# Recognition of a tRNA-binding domain protein by an antibody Fv

The target was a tRNA-binding domain-containing protein from Chloropicon primus. Its binding site consisted mostly of loops, with a few strand residues alongside.

Target sequence: MSGGEAKHTIDAEGLPYAPEKLERKKDVSWKDFSGVDLRAGRILRVEDFPQMRKPSYKLEVDFGPVVGKLWTSAQVTNYSKEELLGRMVVGTINLGKKKLPTGFISEFLVMGALNPDGTVKLLQLPGDTLEGSCVM

Starting Fv: VH: QVQLVETGGGLVQPGGSLRLSCEASEINSGSYNMTWVRQAPGKGLEWVSLINFFGGIKLSDSLKGRFTVSRDNSKNTMNLEMNSLRAGDTAVYYCARQLVLESYQWDVWGQGTTVTVSS VL: AIQLTQSPSSLSASVGDRVTITCQATHDIYYEFNWYQQKPGKAPKLLIYDSVNLQTGVPSRFSGSGFGTTFTFTISSLQPEDIATYFCHQSDSKSKIFGPGTKVEIK

The predicted pose of the binder on its target:
């Protein structure tokens, strides 16, 4: 049932689900943080990705005229395709590319928070945010 | 350069206990999943345990009840507490870093520490 | 529980030969599959991750393929420094098992 009310949870194994158990990481430098290229992007396409063991969509996201349109796969089938289309999200665009045996190339990481129930909550920007805006 | 160094190996009698430690350098180990893998003499690789960056723990089914794993982010270390040791636990113990969240690629390995269980 | 078979258990080949190692899983594991090299007395080294991706710093003569239950590792032109044992690794969240290894030697 592509594009419907497909719901997905991240594999619960290995997720602590308890914020009180999440230890604080050591401080990092501003230099290290600023090296991560975070951009606003608008979801243009949402496609089923049945080749993934964990329920996933392929997402095409417009990151503005300089970065352009990039593809990723994401475990966000807890959203309907209608909920995702046109949504302004946050992506990390400088982690490099990852090839899958299916021929799909993942070009960025879409950002989200992990709920205790294993679902992903996407970071979302207001719809009037311009594509490619720097997130800091 | 990213390095992992295991310590704590040695000779121990059956029924004894040992504590292994894996110290990371040049990375914040608390940002990664970390694992223990062992290799008996002349044998293949066997996964032992995982501690994820959220603090969740998994142990090999055959080792539950005898081994525990913990992390100390202030010391940038992961530990393996081994109890009720048996001859079959004789192995080189490696720690390894997991590269990404969605699959278990172990891209950095320590050089290992040897545990010998003999009467 | 998933089990891996790995063939051959050993092989001997000449410098320049194409070498192929195959692993078979008992269940569909999609592409969650890695290959490691272990030289005598050394820790394992990741070569290929998620079936097809070459780890940074690994020579391009190494490659991997496969999806589902059958996975193949290839050295396109065997070099003397490739003498090692090669392990496949099923790495999904539910199991973290290694194949038994393939020892590669030069004739």
């Amino acid at each position: 049932m592509s594009g419907g009310e497909a719901k997905h949870t991240i594999d619960a194994e290995g997720l602590p689900y308890a914020p009180e158990k999440l230890e604080r990481k050591k401080d990092v430098s501003w230099k290290d943080f600023s090296g991560v290229d975070l951009r606003a992007g608008r979801i243009l396409r949402v496609e089923d990705f049945p080749q993934m063991r964990k329920p996933s969509y392929k997402l095409e996201v417009d990151f503005g005229p300089v970065v352009g349109k990039l593809w990723t796969s994401a475990q966000v089938t807890n959203y309907s395709k209608e909920e995702l289309l046109g949504r302004m999200v946050v992506g990390t665009i400088n982690l490099g590319k990852k090839k899958l045996p299916t021929g799909f190339i993942s070009e960025f990481l879409v950002m989200g928070a992990l709920n205790p129930d294993g679902t992903v909550k996407l970071l979302q920007l207001p719809g009037d945010t311009l594509e490619g805006s720097c997130v800091m | 350069q990213v390095q992992l160094v295991e310590t704590g190996g040695g000779l121990v009698q059956p029924g004894g206990s040992l504590r292994l430690s894996c110290e990371a350098s040049e990375i914040n180990s608390g940002s990664y999943n970390m694992t223990w893998v062992r290799q008996a003499p002349g044998k293949g690789l066997e996964w032992v345990s995982l501690i994820n960056f959220f603090g969740g723990i998994k142990l090999s089914d055959s080792l539950k009840g005898r081994f525990t794993v913990s992390r100390d982010n202030s010391k940038n270390t992961m530990n393996l507490e081994m109890n009720s040791l048996r001859a079959g636990d004789t192995a080189v113990y490696y720690c390894a870093r997991q590269l990404v969240l969605e699959s278990y690629q172990w891209d950095v390995w320590g050089q290992g520490t040897t545990v010998t269980v003999s009467s | 529980a998933i089990q891996l078979t790995q063939s051959p258990s050993s092989l001997s080949a000449s410098v320049g030969d194409r070498v192929t190692i195959t692993c078979q899983a008992t269940h569909d594991i999609y592409y969650e599959f890695n290959w490691y090299q272990q030289k005598p007395g050394k820790a394992p080294k990741l070569l290929i991750y998620d079936s097809v991706n070459l780890q940074t710093g690994v020579p391009s003569r190494f490659s991997g393929s496969g999806f589902g239950t059958t996975f193949t590792f290839t050295i396109s032109s065997l070099q003397p420094e490739d003498i090692a044992t090669y392990f496949c690794h099923q790495s999904d969240s539910k199991s973290k098992i290694f194949g038994p290894g393939t020892k590669v030697e030069i004739k």

Binder residues are marked HC (heavy chain) or LC (light chain) and numbered sequentially along each chain; unmarked residues belong to the target. Every structure and outcome here reflects a prediction model's view of the interface, not a laboratory measurement.

At the start, the HC met the target around E13, L15, K25 and K26, while the LC covered Q51 to R53 and K98 to T102. Each round was built on the best design so far and compared with it.

## Around R53 and the N-terminal loops

Round 1 changed D to Q at LC position 92, where the aspartate had only grazed R53. The mutant was predicted to bind more avidly than the starting design, and it was carried forward. The glutamine lay against R53, so its extra reach may have been worth more than a poorly placed negative charge.

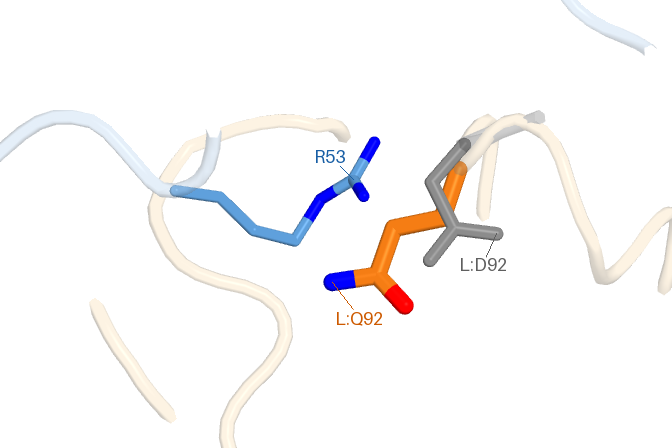
D to Q at LC position 92 beside R53, with the old side chain in gray, the new one in orange and the target's residues in blue. These views use one predicted model apiece and draw its polar contacts as dashes; a bond that most other predictions lack is treated as absent in the text.

Round 2 combined N to I at HC position 33, G to N at HC position 55 and L to F at HC position 101. The asparagine had lacked a steady partner, the glycine had brushed K21, and the leucine had rested on I10. The computed verdict was a gain, and all three were kept.

Only HC F101 made steady contact, spanning I10, A12 and L114. Elsewhere, HC N28 gained K25, while HC L50 and HC Y104 lost contacts with E13. The ring plausibly covered a nonpolar patch more fully, although no mutation was tested alone.

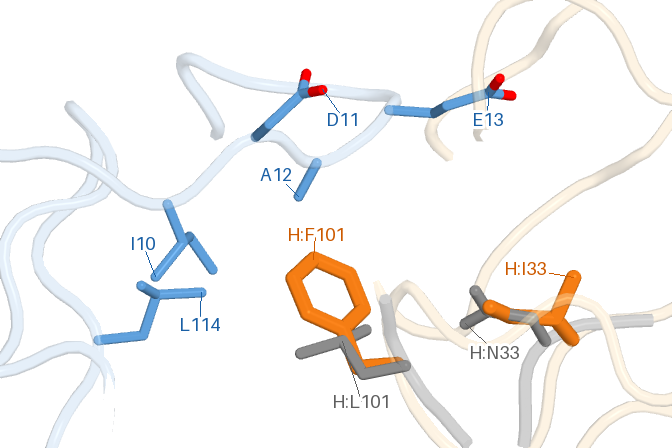
L to F at HC position 101 and N to I at HC position 33, with I10 to E13 and L114.

Round 3 made N to D at HC position 28, N to K at HC position 55 and N to W at LC position 53. HC N28 had touched K25 and hydrogen-bonded to the K26 backbone, LC N53 had bonded to the K99 backbone, and HC N55 had been free. The prediction marked this a far worse binder, and it was dropped.

In a shifted pose, HC K55 formed a salt bridge with E23 and LC W53 leaned on K99, but both backbone bonds vanished and HC F101 left I10 and L114. The new ion pair apparently could not repay those losses.

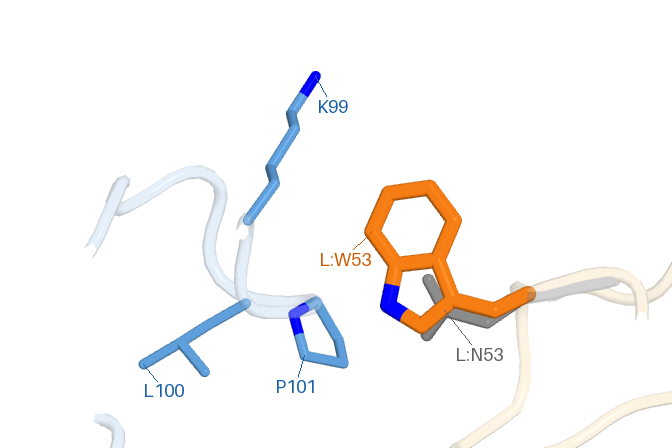
N to W at LC position 53 near K99, L100 and P101, with the old binder laid onto the new pose.

Round 4 changed S to R at LC position 93, whose serine had hydrogen-bonded to D11. This read as a probable loss in affinity, so serine stayed. The arginine touched A12 but sat close to R53, and HC F101 lost L114. Charge repulsion and the missing hydrogen bond were likely causes.

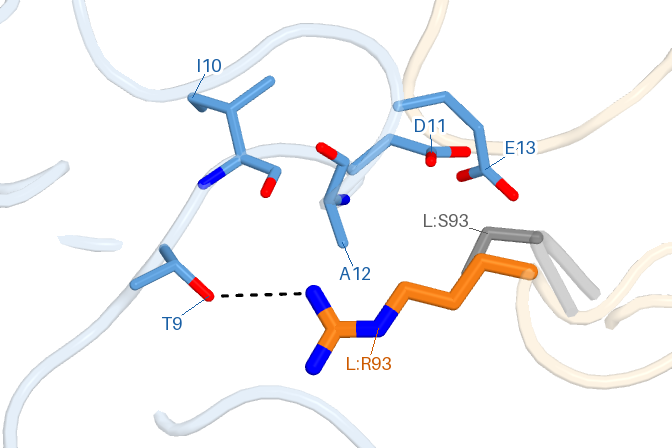
S to R at LC position 93, with target residues T9 to E13.

Round 5 changed Y to T at LC position 30, where the ring had lain across Q51, M52 and R53. With this mutation, predicted affinity fell steeply, and tyrosine was retained. Threonine reached only R53 and was presumably too small to cover the loop.

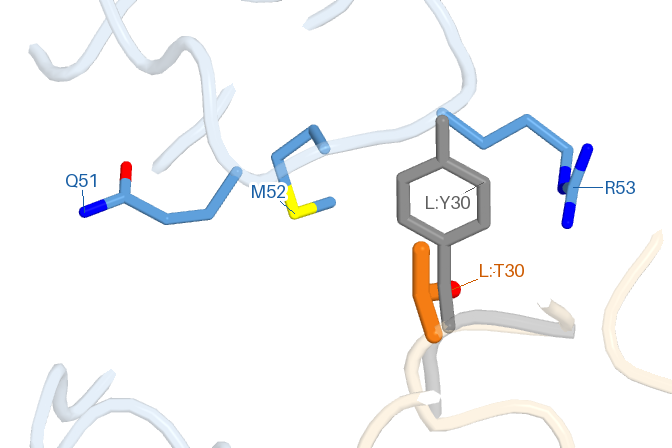
Y to T at LC position 30, with Q51, M52 and R53.

Round 6 changed S to E at HC position 31, which had been in faint contact with K25. The mutant was expected to bind far less avidly than the best design so far and was set aside. Glutamate settled against K25 without a salt bridge, while HC N28 and HC N52 lost their bonds to the K26 and E13 backbones. The longer side chain may have displaced its neighbours.

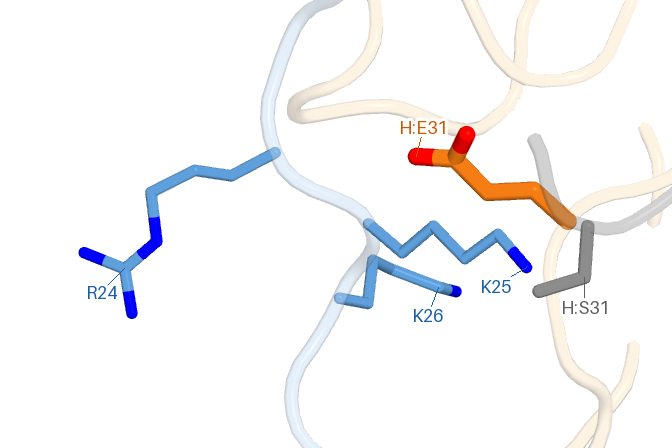
S to E at HC position 31, with R24, K25 and K26.

## The loop from I10 to G14

Round 7 changed E to L at HC position 102. The glutamate had touched I10, paired with K54, and hydrogen-bonded to Q75 and the D11 backbone. The modelled verdict was a loss, and glutamate remained. Leucine merely skimmed I10, K54 and Q75, suggesting that nonpolar bulk could not replace the polar network.

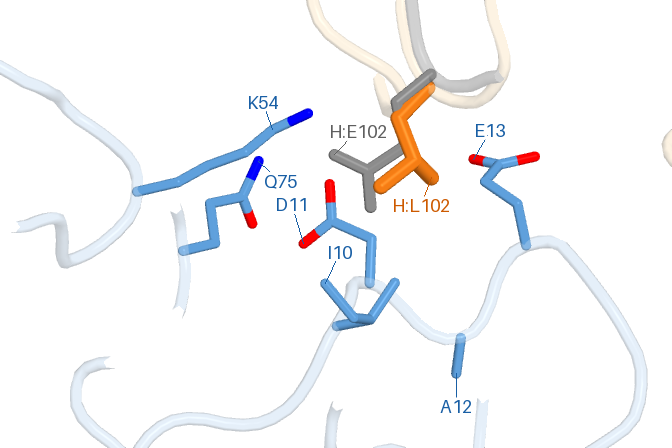
E to L at HC position 102, with I10 to E13, K54 and Q75.

Round 8 brought Q to R at HC position 98, Q to R at HC position 105 and F to L at LC position 33. None of the old residues had held a steady target contact. The result was predicted to be a better binder and became the best design so far.

HC R98 formed salt bridges with D11 and E13, while the other two stayed unengaged. The pose shifted, bringing HC I33 onto E13 and G14 and drawing HC N28 off K25 and K26. Pairing with the acidic loop seemed the likeliest benefit, though this round could not separate the mutations.

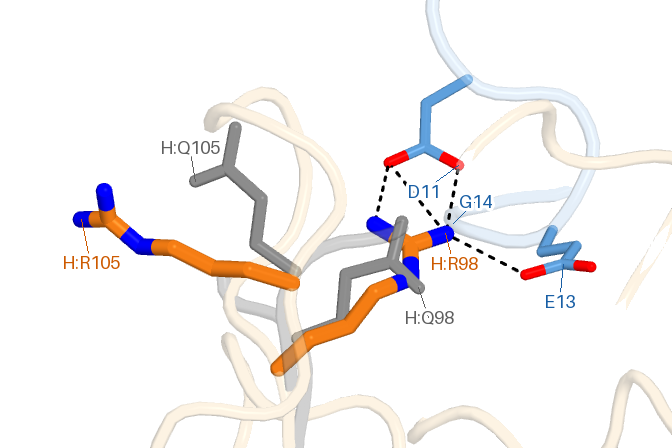
Q to R at HC positions 98 and 105, with D11, E13 and G14.

Round 9 made I to K at HC position 33, L to E at HC position 50 and Y to A at HC position 104. All three had pressed against E13, with the isoleucine also touching G14 and the tyrosine hydrogen-bonding to E13. The prediction pointed to a large loss in affinity, and the set was discarded. No replacement held a steady contact, even the lysine. E13 seemed to need a fitted enclosure as well as nearby positive charge.

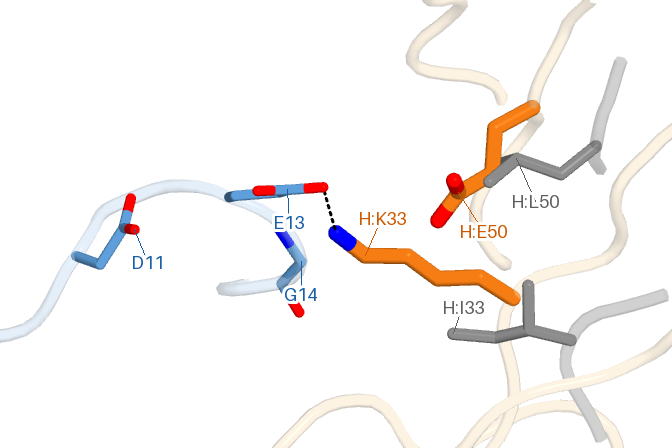
I to K at HC position 33 and L to E at HC position 50, with D11, E13 and G14.

## Surfaces around L15 and M52

Round 10 combined L to A at HC position 50, F to G at HC position 54 and F to L at HC position 101. HC L50 had touched E13; HC F54 had covered L15, P16, L22, E23 and K25; and HC F101 had met I10, D11, L15 and L114. With these mutations, computed affinity dropped sharply, and none was kept.

The pose moved, leaving alanine and glycine scarcely in contact. HC L101 lacked the phenylalanine's L15 contact and backbone hydrogen bond to D11. The combined loss of nonpolar surface probably explained the decline.

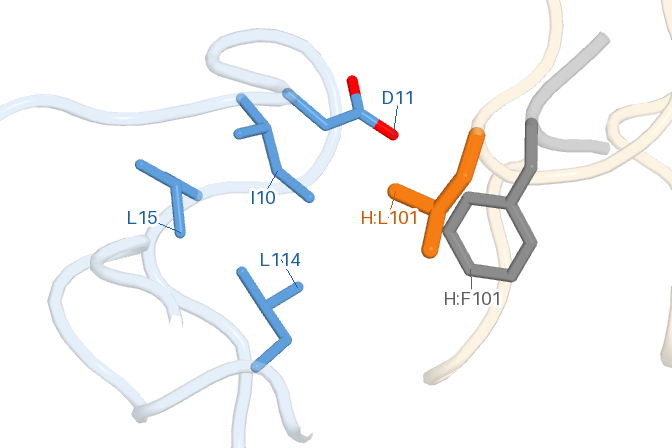
F to L at HC position 101, with I10, D11, L15 and L114.

Round 11 changed Y to R at LC position 30, replacing the ring that lay over Q51, M52 and R53. This binder was predicted to bind far less avidly and was not pursued. No reliable pose emerged, so contacts could not explain the result, although repulsion from R53 was conceivable.

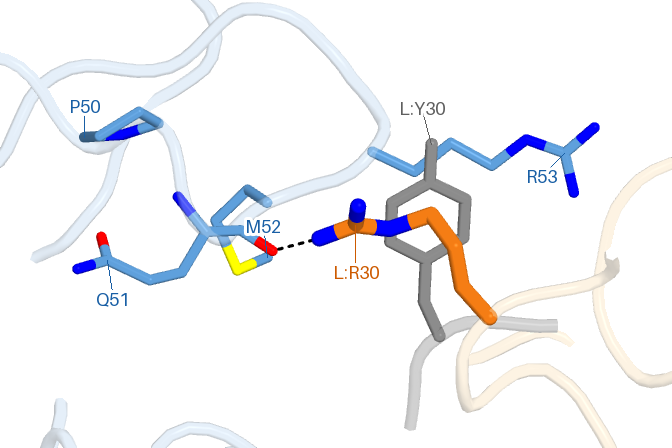
Y to R at LC position 30, with target residues P50 to R53.

Round 12 made F to L at HC position 54, Y to G at HC position 104 and Y to T at LC position 30. These rings had engaged the L15 patch, E13 and the M52 loop, respectively. The computed verdict was a heavy loss, and the rings stayed. Leucine held only P16 and L22, glycine had no steady partner, and threonine just grazed Q51 and R53. Thinner packing across both chains was the likely cause.

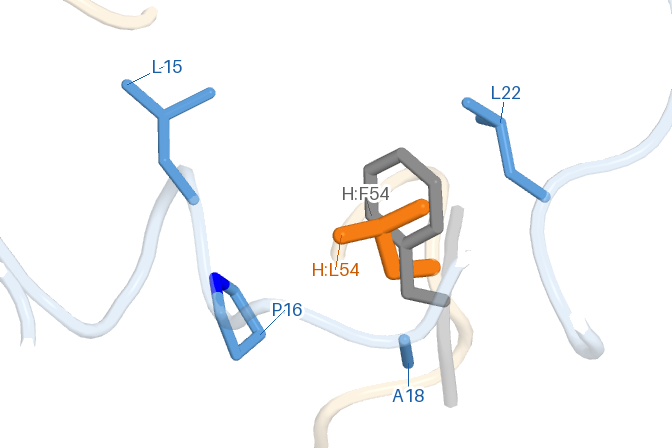
F to L at HC position 54 near L15, P16, A18 and L22, with the old binder laid onto the new pose.

Round 13 introduced F to E at HC position 53, S to P at HC position 103 and Y to K at LC position 31. The phenylalanine had rested on K25 and K26, the serine had hydrogen-bonded to K98, and the tyrosine had contacted M52, L100 and P101. Modelled as a far worse binder, the variant was abandoned. Its placement was too uncertain to reveal contacts. Charges on packing surfaces or a proline-constrained loop might each have contributed.

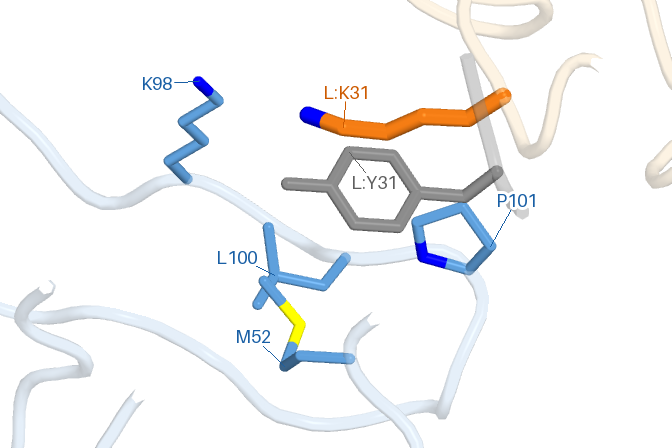
Y to K at LC position 31, with M52, K98, L100 and P101.

## The K25 edge and the acidic loop

Round 14 changed G to L at HC position 30, which had lightly touched K25. The computed reading was a large loss in affinity, so glycine stayed. Leucine packed against K25, but HC F53 lost K25, HC F54 lost L15 and HC I33 lost G14. The added bulk apparently disturbed established contacts.

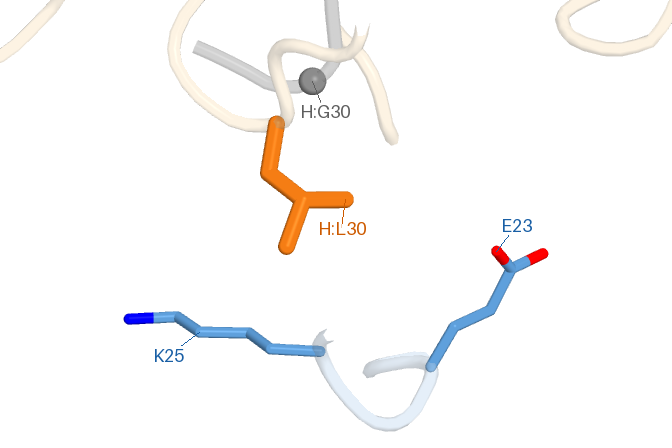
G to L at HC position 30 near E23 and K25, with the old binder laid onto the new pose.

Round 15 changed R to N at HC position 98, where arginine had bridged D11 and E13. With this mutation, predicted affinity slipped, and arginine was retained. Asparagine found no steady partner, and the pose shifted, returning HC N28 to K25 and K26 and pulling HC I33 off E13 and G14. This single mutation supported the inference that HC R98 anchored the pose adopted in round 8.

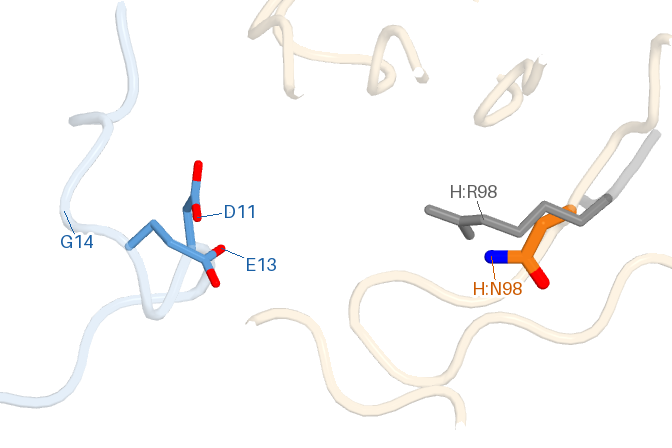
R to N at HC position 98, with D11, E13 and G14.

Round 16 combined F to M at HC position 53, R to Y at HC position 98 and S to A at LC position 51. The phenylalanine had lain on K25 and K26, the arginine had paired with D11 and E13, and the serine had brushed P101. The mutant was expected to bind far less avidly than the best design so far and was dropped.

In a shifted pose, methionine only skimmed L22, tyrosine touched A12, and alanine still brushed P101. Losing the salt bridges and the packing against the lysines together probably accounted for the result.

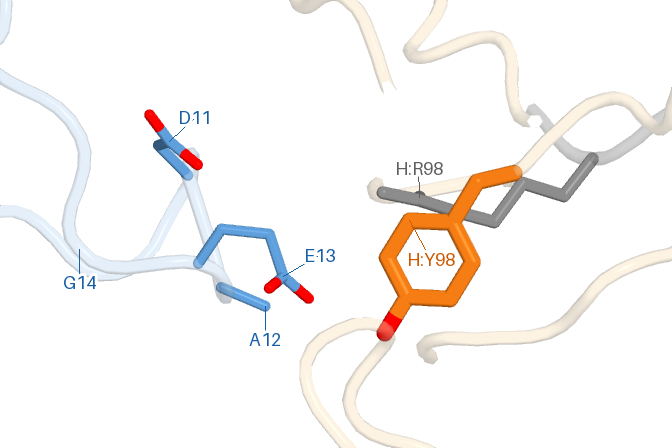
R to Y at HC position 98, with target residues D11 to G14.

## The whole interface

The best design overall came from round 8 and was predicted to bind far better than the start, with a confidently modelled interface. Its mutations had installed HC I33, HC N55, HC R98, HC F101, HC R105, LC L33 and LC Q92.

Final Fv: VH: QVQLVETGGGLVQPGGSLRLSCEASEINSGSYIMTWVRQAPGKGLEWVSLINFFNGIKLSDSLKGRFTVSRDNSKNTMNLEMNSLRAGDTAVYYCARRLVFESYRWDVWGQGTTVTVSS VL: AIQLTQSPSSLSASVGDRVTITCQATHDIYYELNWYQQKPGKAPKLLIYDSVNLQTGVPSRFSGSGFGTTFTFTISSLQPEDIATYFCHQSQSKSKIFGPGTKVEIK

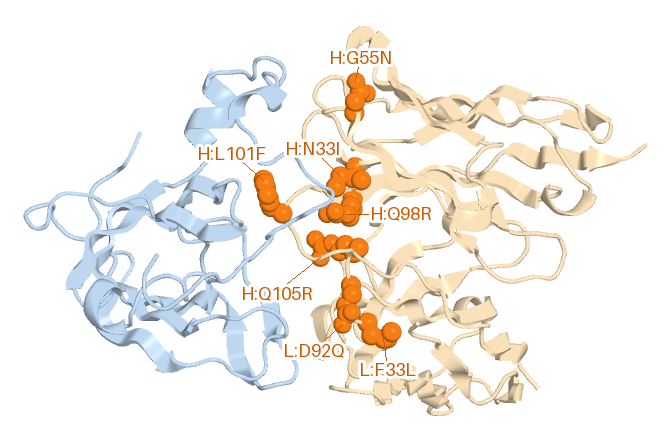
The whole final complex, with the target in pale blue, the binder in pale orange and side chains that differ from the start as orange spheres.

The predictions favored a long, positive side chain at HC position 98 to pair with D11 and E13, and tyrosine at LC position 30 to span Q51 to R53, with glutamine at LC position 92 beside R53. Single mutations also supported small residues at HC positions 30 and 31 and, in the earlier pose, hydrogen bonding by LC S93 and HC E102.

Grouped mutations suggested, less directly, that the target suited aromatic rings: HC F54 and HC F101 around L15, HC F53 along K25 and K26, and LC Y31 against M52 and L100. They likewise favored enclosing E13 with HC I33, HC L50 and HC Y104. The changes to avoid, on these predictions, were shrinking the rings or replacing them with charges, placing positive charge near R53, and crowding the K25 edge.